# Matching a nanobody to the acidic and hydrophobic surface of a hemin binding protein

A site that combines exposed hydrocarbon with clustered carboxylates poses a double problem: a binder must exclude water from the first without stranding the charges of the second. The hemin binding protein from Gammaproteobacteria presents such a site, with largely hydrophobic strands bordered by acidic loops. All structures and outcomes described here are computed predictions, untested by experiment.

The target sequence is: MMFKSKLATFVGALVLAGSSFAAQGIPQSCPGINAIQSEGLPNAGEIFQGMYLAYNVSNYATPSNWVFIMGPVMADSEEMALESSNGLLATMSGTPEPQNDNEGNWICEYDTNEPNVAALAIQADDMISPLRMARYLRRAH

The starting nanobody (VHH) is: QVQLVESGGGLVQAGGSLRLSCAASGFTYLIFRMAWYRQAPGKEREWVAAIRVSTGRTKYADSVKGRFTISRDNAKNTVYLQMNSLKPEDTAVYYCYVFSRFFYWGQGTQVTVSA

Numbering runs sequentially along each chain and follows no antibody scheme. Mutations always belong to the binder, and each design is built on and compared with the baseline, the best design so far.

## 1. R52P/Y97L

The binder receives R52P/Y97L, and the predicted outcome is a large decline in binding. In the baseline, CDR2 residue R52 forms salt bridges with target E109 and D111, while CDR3 residue Y97 rests against target M51. The variant cannot be placed reliably on the target. Lost charge pairing, a backbone constrained by proline and reduced aromatic packing could each contribute.

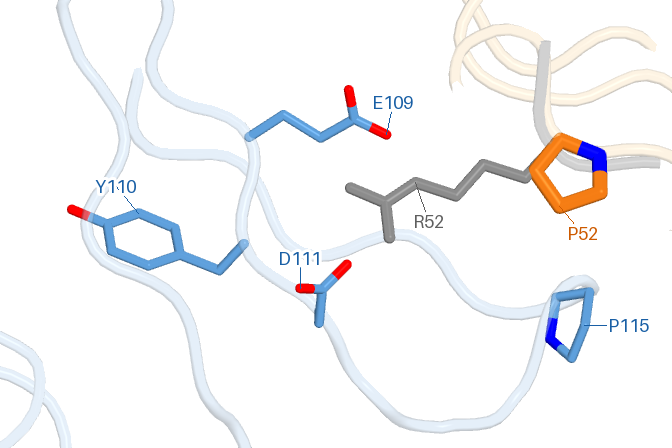
R52P is overlaid on the baseline pose near target E109 and D111, with the old side chain gray, the new one orange and target residues blue. Throughout, dashed lines are the polar contacts of just the one model drawn; the text counts only contacts that most of the models share.

## 2. F32I/S54G

Binding is next examined for F32I/S54G, and the prediction is a heavy loss. Binder F32, in CDR1, lies across target I107, E109 and L120, whereas binder S54 only grazes E109. No dependable complex emerges. The missing ring is a plausible cause, although glycine may also loosen CDR2.

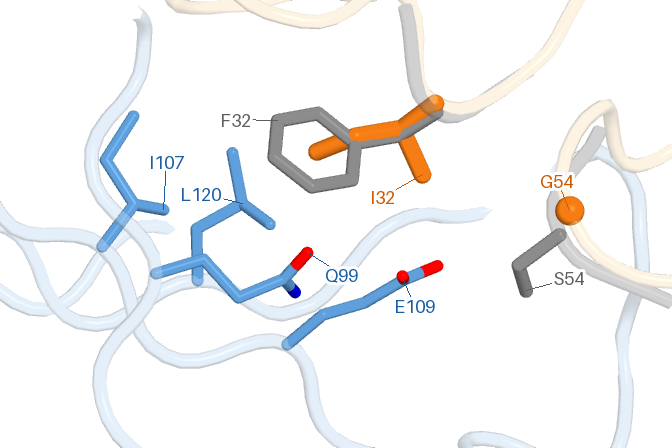
F32I/S54G is overlaid on the baseline pose beside target I107, E109 and L120.

## 3. L30Y/F102L

The L30Y/F102L variant leads to a large loss of predicted affinity. Binder L30 originally meets target Q99 and D101, and binder F102 meets target Y136. The variant has no credible bound arrangement, so crowding by tyrosine and loss of aromatic pairing remain conjectures.

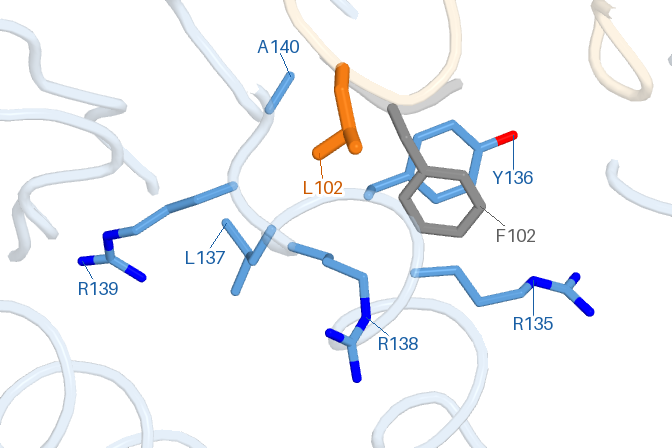
F102L is shown with target Y136, R139 and neighbouring residues.

## 4. S54R/F103L

The S54R/F103L mutant looks like an improvement in predicted binding. Binder L103 keeps the phenylalanine's contacts with target I47 and P72 but gives up M51, while binder R54, like the serine, only brushes target E109. Leucine may fit this hydrophobic patch more easily, and arginine may favor the acidic surroundings, but their effects cannot be separated. Both enter the baseline.

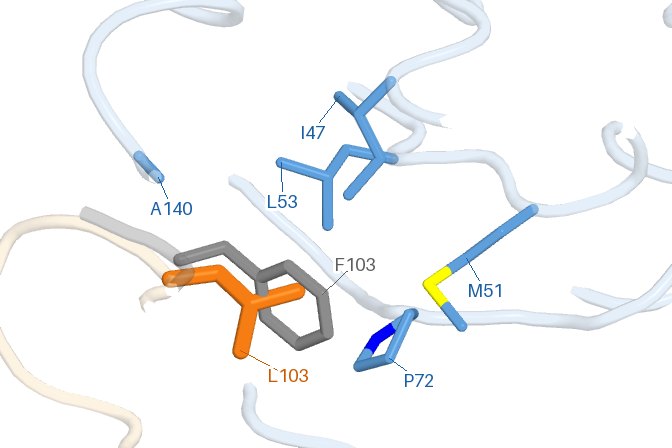
F103L is shown among target I47, M51, L53 and P72.

## 5. F27Y/Y29F/R52L/R101K

The mutations F27Y/Y29F/R52L/R101K are introduced, and predicted binding declines. Binder L52 forfeits the salt bridges to target E109 and D111. Binder K101 still touches target N105 and I122, but loses I107 and the arginine's pairing with target D101 and E103. Because binder positions 27 and 29 make little or no contact in either form, the lost ion pairs are the likelier explanation.

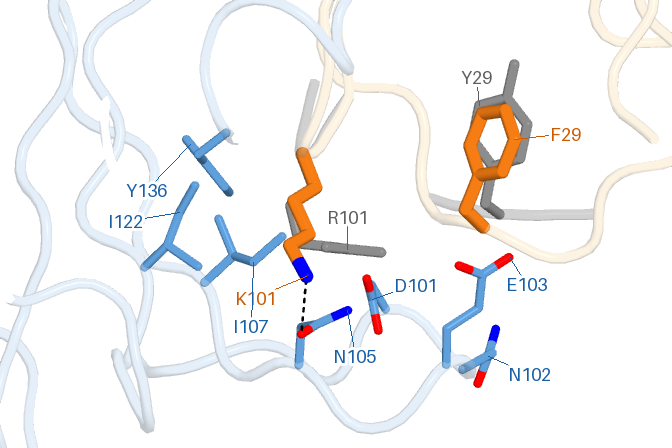
R101K and Y29F are shown near target D101, N102, E103, N105 and I122.

## 6. F32V/F102Y

For F32V/F102Y, the computed result is a large loss of binding relative to the baseline. Valine removes the ring that covers target I107, E109 and L120, and tyrosine adds a hydroxyl to the ring beside target Y136 and R139. The complex is too uncertain to interpret, but the parallel with design 2 suggests that a smaller, branched residue suits binder position 32 poorly.

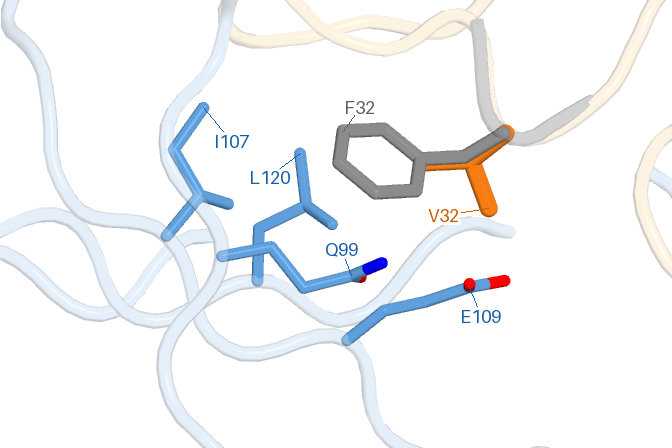
F32V is overlaid on the baseline pose beside target I107, E109 and L120.

## 7. Y29N/R57K

The Y29N/R57K variant yields a gain in predicted affinity. Where binder Y29 merely skims target D101 and N102, asparagine forms a hydrogen bond to N102. Nearby, binder T28 and L30 gain contacts with target E103 and N100, respectively. Binder position 57 exchanges a marginal contact with target D111 for one with P115. A small polar residue may let CDR1 settle closer, although neither mutation is tested alone. Both are carried forward.

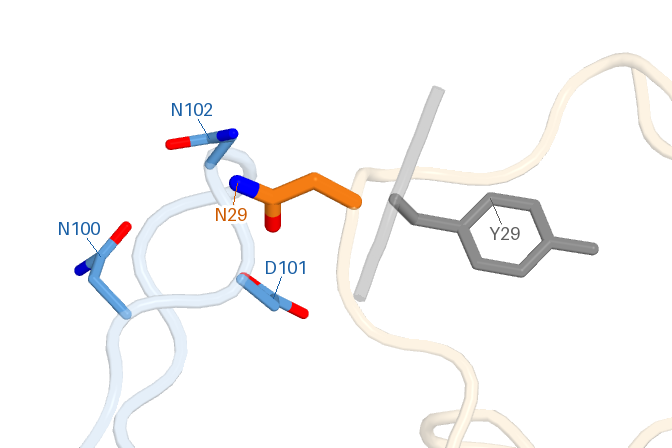
Y29N is shown against target N100, D101 and N102.

## 8. R101N/F102G

The R101N/F102G mutant looks like a long step backward in predicted binding. Binder R101 pairs with target D101 and E103 and lies along N105, I107 and I122, while binder F102 contacts target Y136 and R139. No trustworthy placement is found for the variant. Asparagine lacks arginine's reach and charge, and glycine has no side chain, so much of the CDR3 contact surface probably disappears.

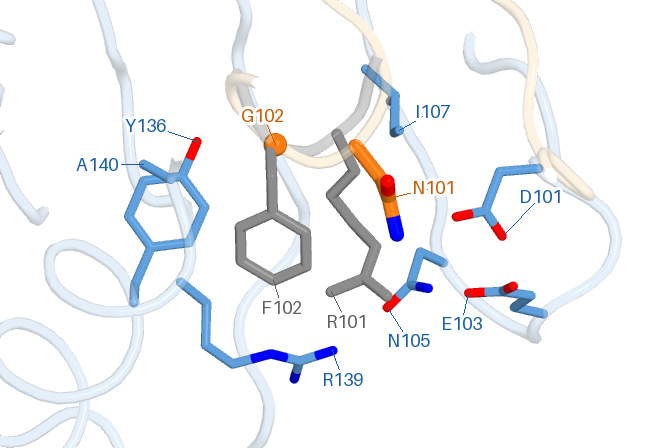
R101N/F102G is overlaid on the baseline pose near target D101, E103, Y136 and R139.

## 9. R101L/F102K

The binder receives R101L/F102K, and predicted binding falls steeply. Leucine preserves contact with target I107 and I122 but cannot form the salt bridges to target D101 and E103, and the backbone hydrogen bond to target Y136 also goes. Binder K102 finds no stable partner. Hydrophobic contact at binder position 101 appears insufficient, even with a positive charge next door.

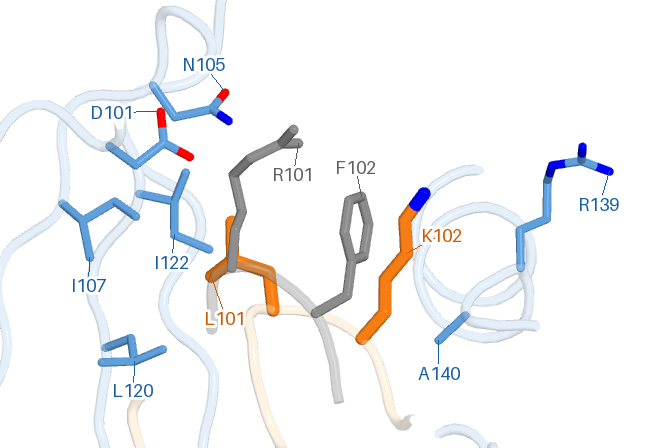
R101L/F102K is shown with target D101, I107, I122 and R139.

## 10. F32Y/R101P

When F32Y/R101P is examined, modelled binding is far below the baseline. Binder Y32 retains the contacts with target I107, E109 and L120. Binder P101 touches target I107 and I122 but loses the salt bridges and the backbone hydrogen bond to target Y136. The contacts therefore point toward proline, without excluding a cost from the new hydroxyl.

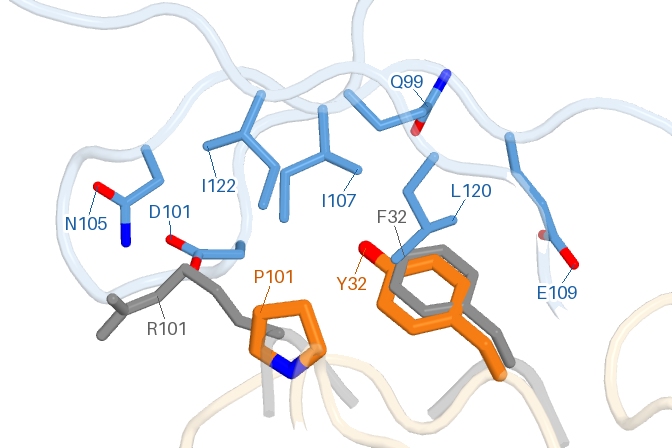
R101P and F32Y are shown with target D101, I107, E109, L120 and I122.

## 11. L30S/L103F

The L30S/L103F variant brings a large drop in predicted affinity. Binder L30 spans target Q99, N100 and D101, whereas serine scarcely reaches D101. The restored binder F103 meets target I47 and L53 instead of P72, and binder F99 loses target L53 and G71. Both a looser CDR1 and a rearranged hydrophobic patch may contribute.

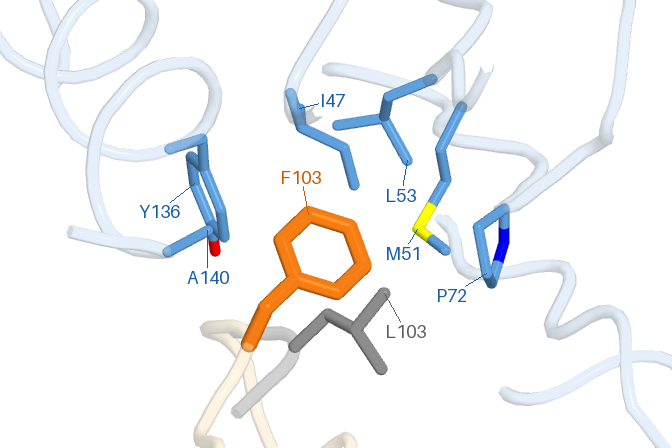
L103F is shown among target I47, M51, L53 and P72.

## 12. L30R/R33L

The L30R/R33L mutant looks about level with the baseline in predicted binding. Binder R33 forms a salt bridge with target E109 and hydrogen bonds to the backbone of P115 and V117; leucine trades these for contact with target N116. Binder R30 hydrogen bonds to target Q99, while binder R52 loses its pairing with target D111. Either the mutations offset each other, or the polar bonds of R33 barely repay the cost of desolvating it. The baseline is unchanged.

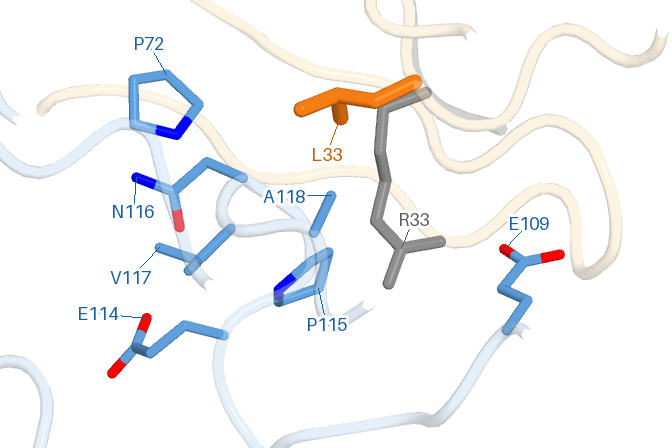
R33L is shown near target E109, P115, N116 and V117.

## 13. R101W/L103D

The mutations R101W/L103D are made, and the predicted outcome is a severe decline in binding. Tryptophan removes the charge facing target D101 and E103, while aspartate replaces the leucine against target P72. With no reliable complex to inspect, a reasonable inference is that both the acidic loop and the hydrophobic patch are now mismatched.

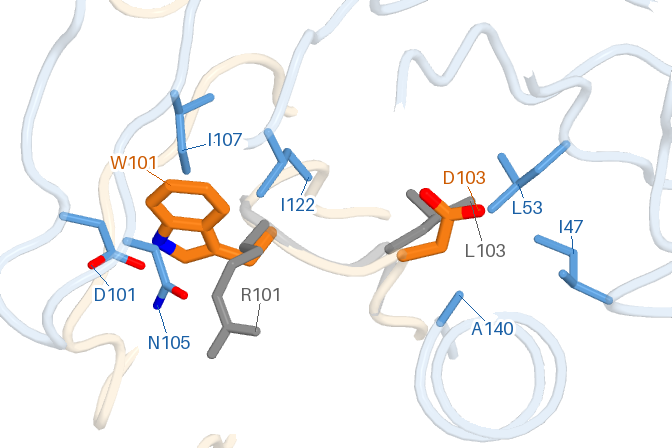
R101W/L103D is overlaid on the baseline pose near target I47, L53, D101 and I107.

## 14. R33L/V53T/K59N/S100D

Binding is examined for R33L/V53T/K59N/S100D, and the prediction is a gain over the baseline. Binder L33 again exchanges the arginine's polar bonds for contact with target N116. Binder N59 gives up the lysine's salt bridge to target E114, stays against P115 and hydrogen bonds to N116. Binder R52 leaves target D111 and bonds to the backbone of P115, formerly a partner of binder R33.

Binder position 53 remains without steady contact, and position 100 still only grazes target L120, so the contacts reveal no role for either. A better fit around target P115 and N116 is plausible, but the gain belongs to the whole set, which enters the baseline.

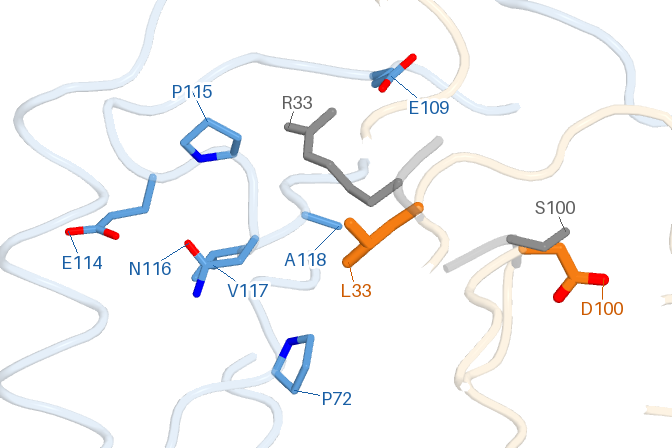
R33L and S100D are shown with target E109, P115, N116 and A118.

## 15. L30N/Y97V

The L30N/Y97V variant gives a large loss of predicted affinity. Binder N30 abandons target Q99, N100 and D101, and its neighbours T28 and N29 also lose packing against that loop. Binder V97 no longer reaches target M51. Binder L103 and W105 pick up that methionine, apparently without compensating for the losses.

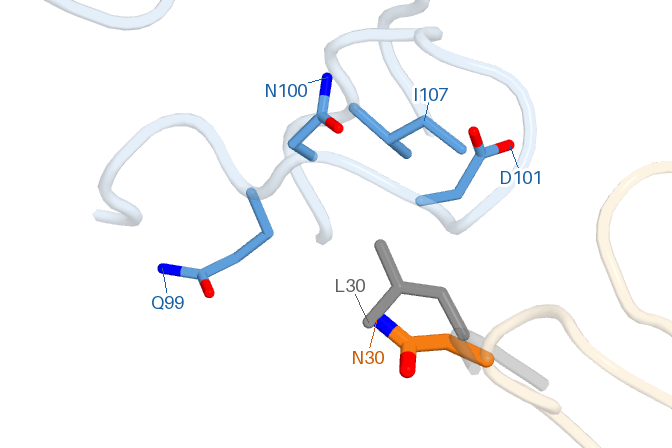
L30N is shown beside target Q99, N100 and D101.

## 16. R101Y/L103I

The R101Y/L103I mutant looks like a major setback for predicted binding. Binder Y101 hydrogen bonds to target D101 and touches I107 and I122, but the salt bridges vanish, the binder shifts, and its T28 and N29 lose contacts with the acidic loop. Binder I103 keeps the leucine's contacts with target I47 and P72, making the missing arginine the more likely cause.

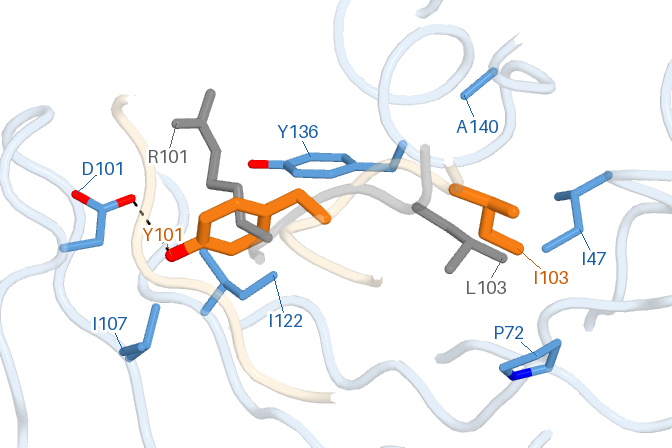
R101Y/L103I is shown with target I47, P72, D101, I107 and I122.

## The resulting design and the preferences of the site

Design 14 is the best overall, combining Y29N/R33L/V53T/S54R/R57K/K59N/S100D/F103L. It is predicted to bind far better than the starting nanobody, and its interface is modelled with confidence.

Its sequence is: QVQLVESGGGLVQAGGSLRLSCAASGFTNLIFLMAWYRQAPGKEREWVAAIRTRTGKTNYADSVKGRFTISRDNAKNTVYLQMNSLKPEDTAVYYCYVFDRFLYWGQGTQVTVSA

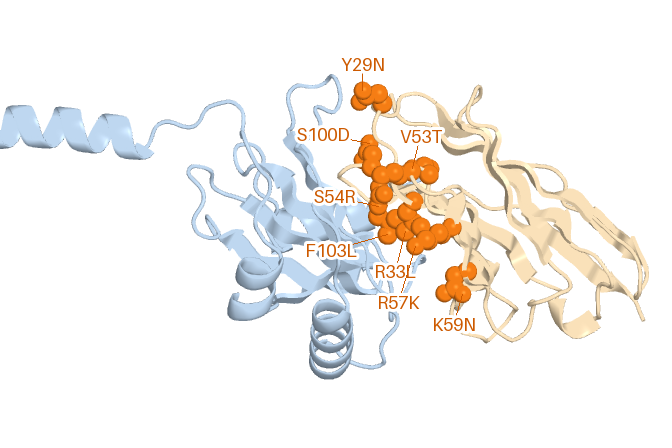
The final complex is shown with the target pale blue, the binder pale orange and side chains that differ from the start as orange spheres.

Against the target's acidic residues, the predictions favor well-placed arginines. Binder R101 pairs with target D101 and E103, and every design replacing it fares worse, even with lysine. In the final complex, binder R52 pairs with target E109, and binder R54, initially marginal, pairs with E109 and D111. Elsewhere on the loops, neutral residues serve well: asparagine at binder position 29 for target N102, and leucine at 33 with asparagine at 59 for target N116. Binder position 30 suits leucine and may tolerate arginine.

Against the hydrophobic surface, the predictions favor retaining the binder's aromatic F32, Y97 and F102, with leucine at 103. Binder F99 and framework residues Y37, R45, W47 and W105 also form part of the interface, but their preferences are untested.

Because mutations always arrive in combination, these assignments remain inferences. With that limit, the predictions argue against removing arginine from binder positions 52 or 101, placing small branched residues at 32 or short polar ones at 30, and introducing charge at 102 or 103.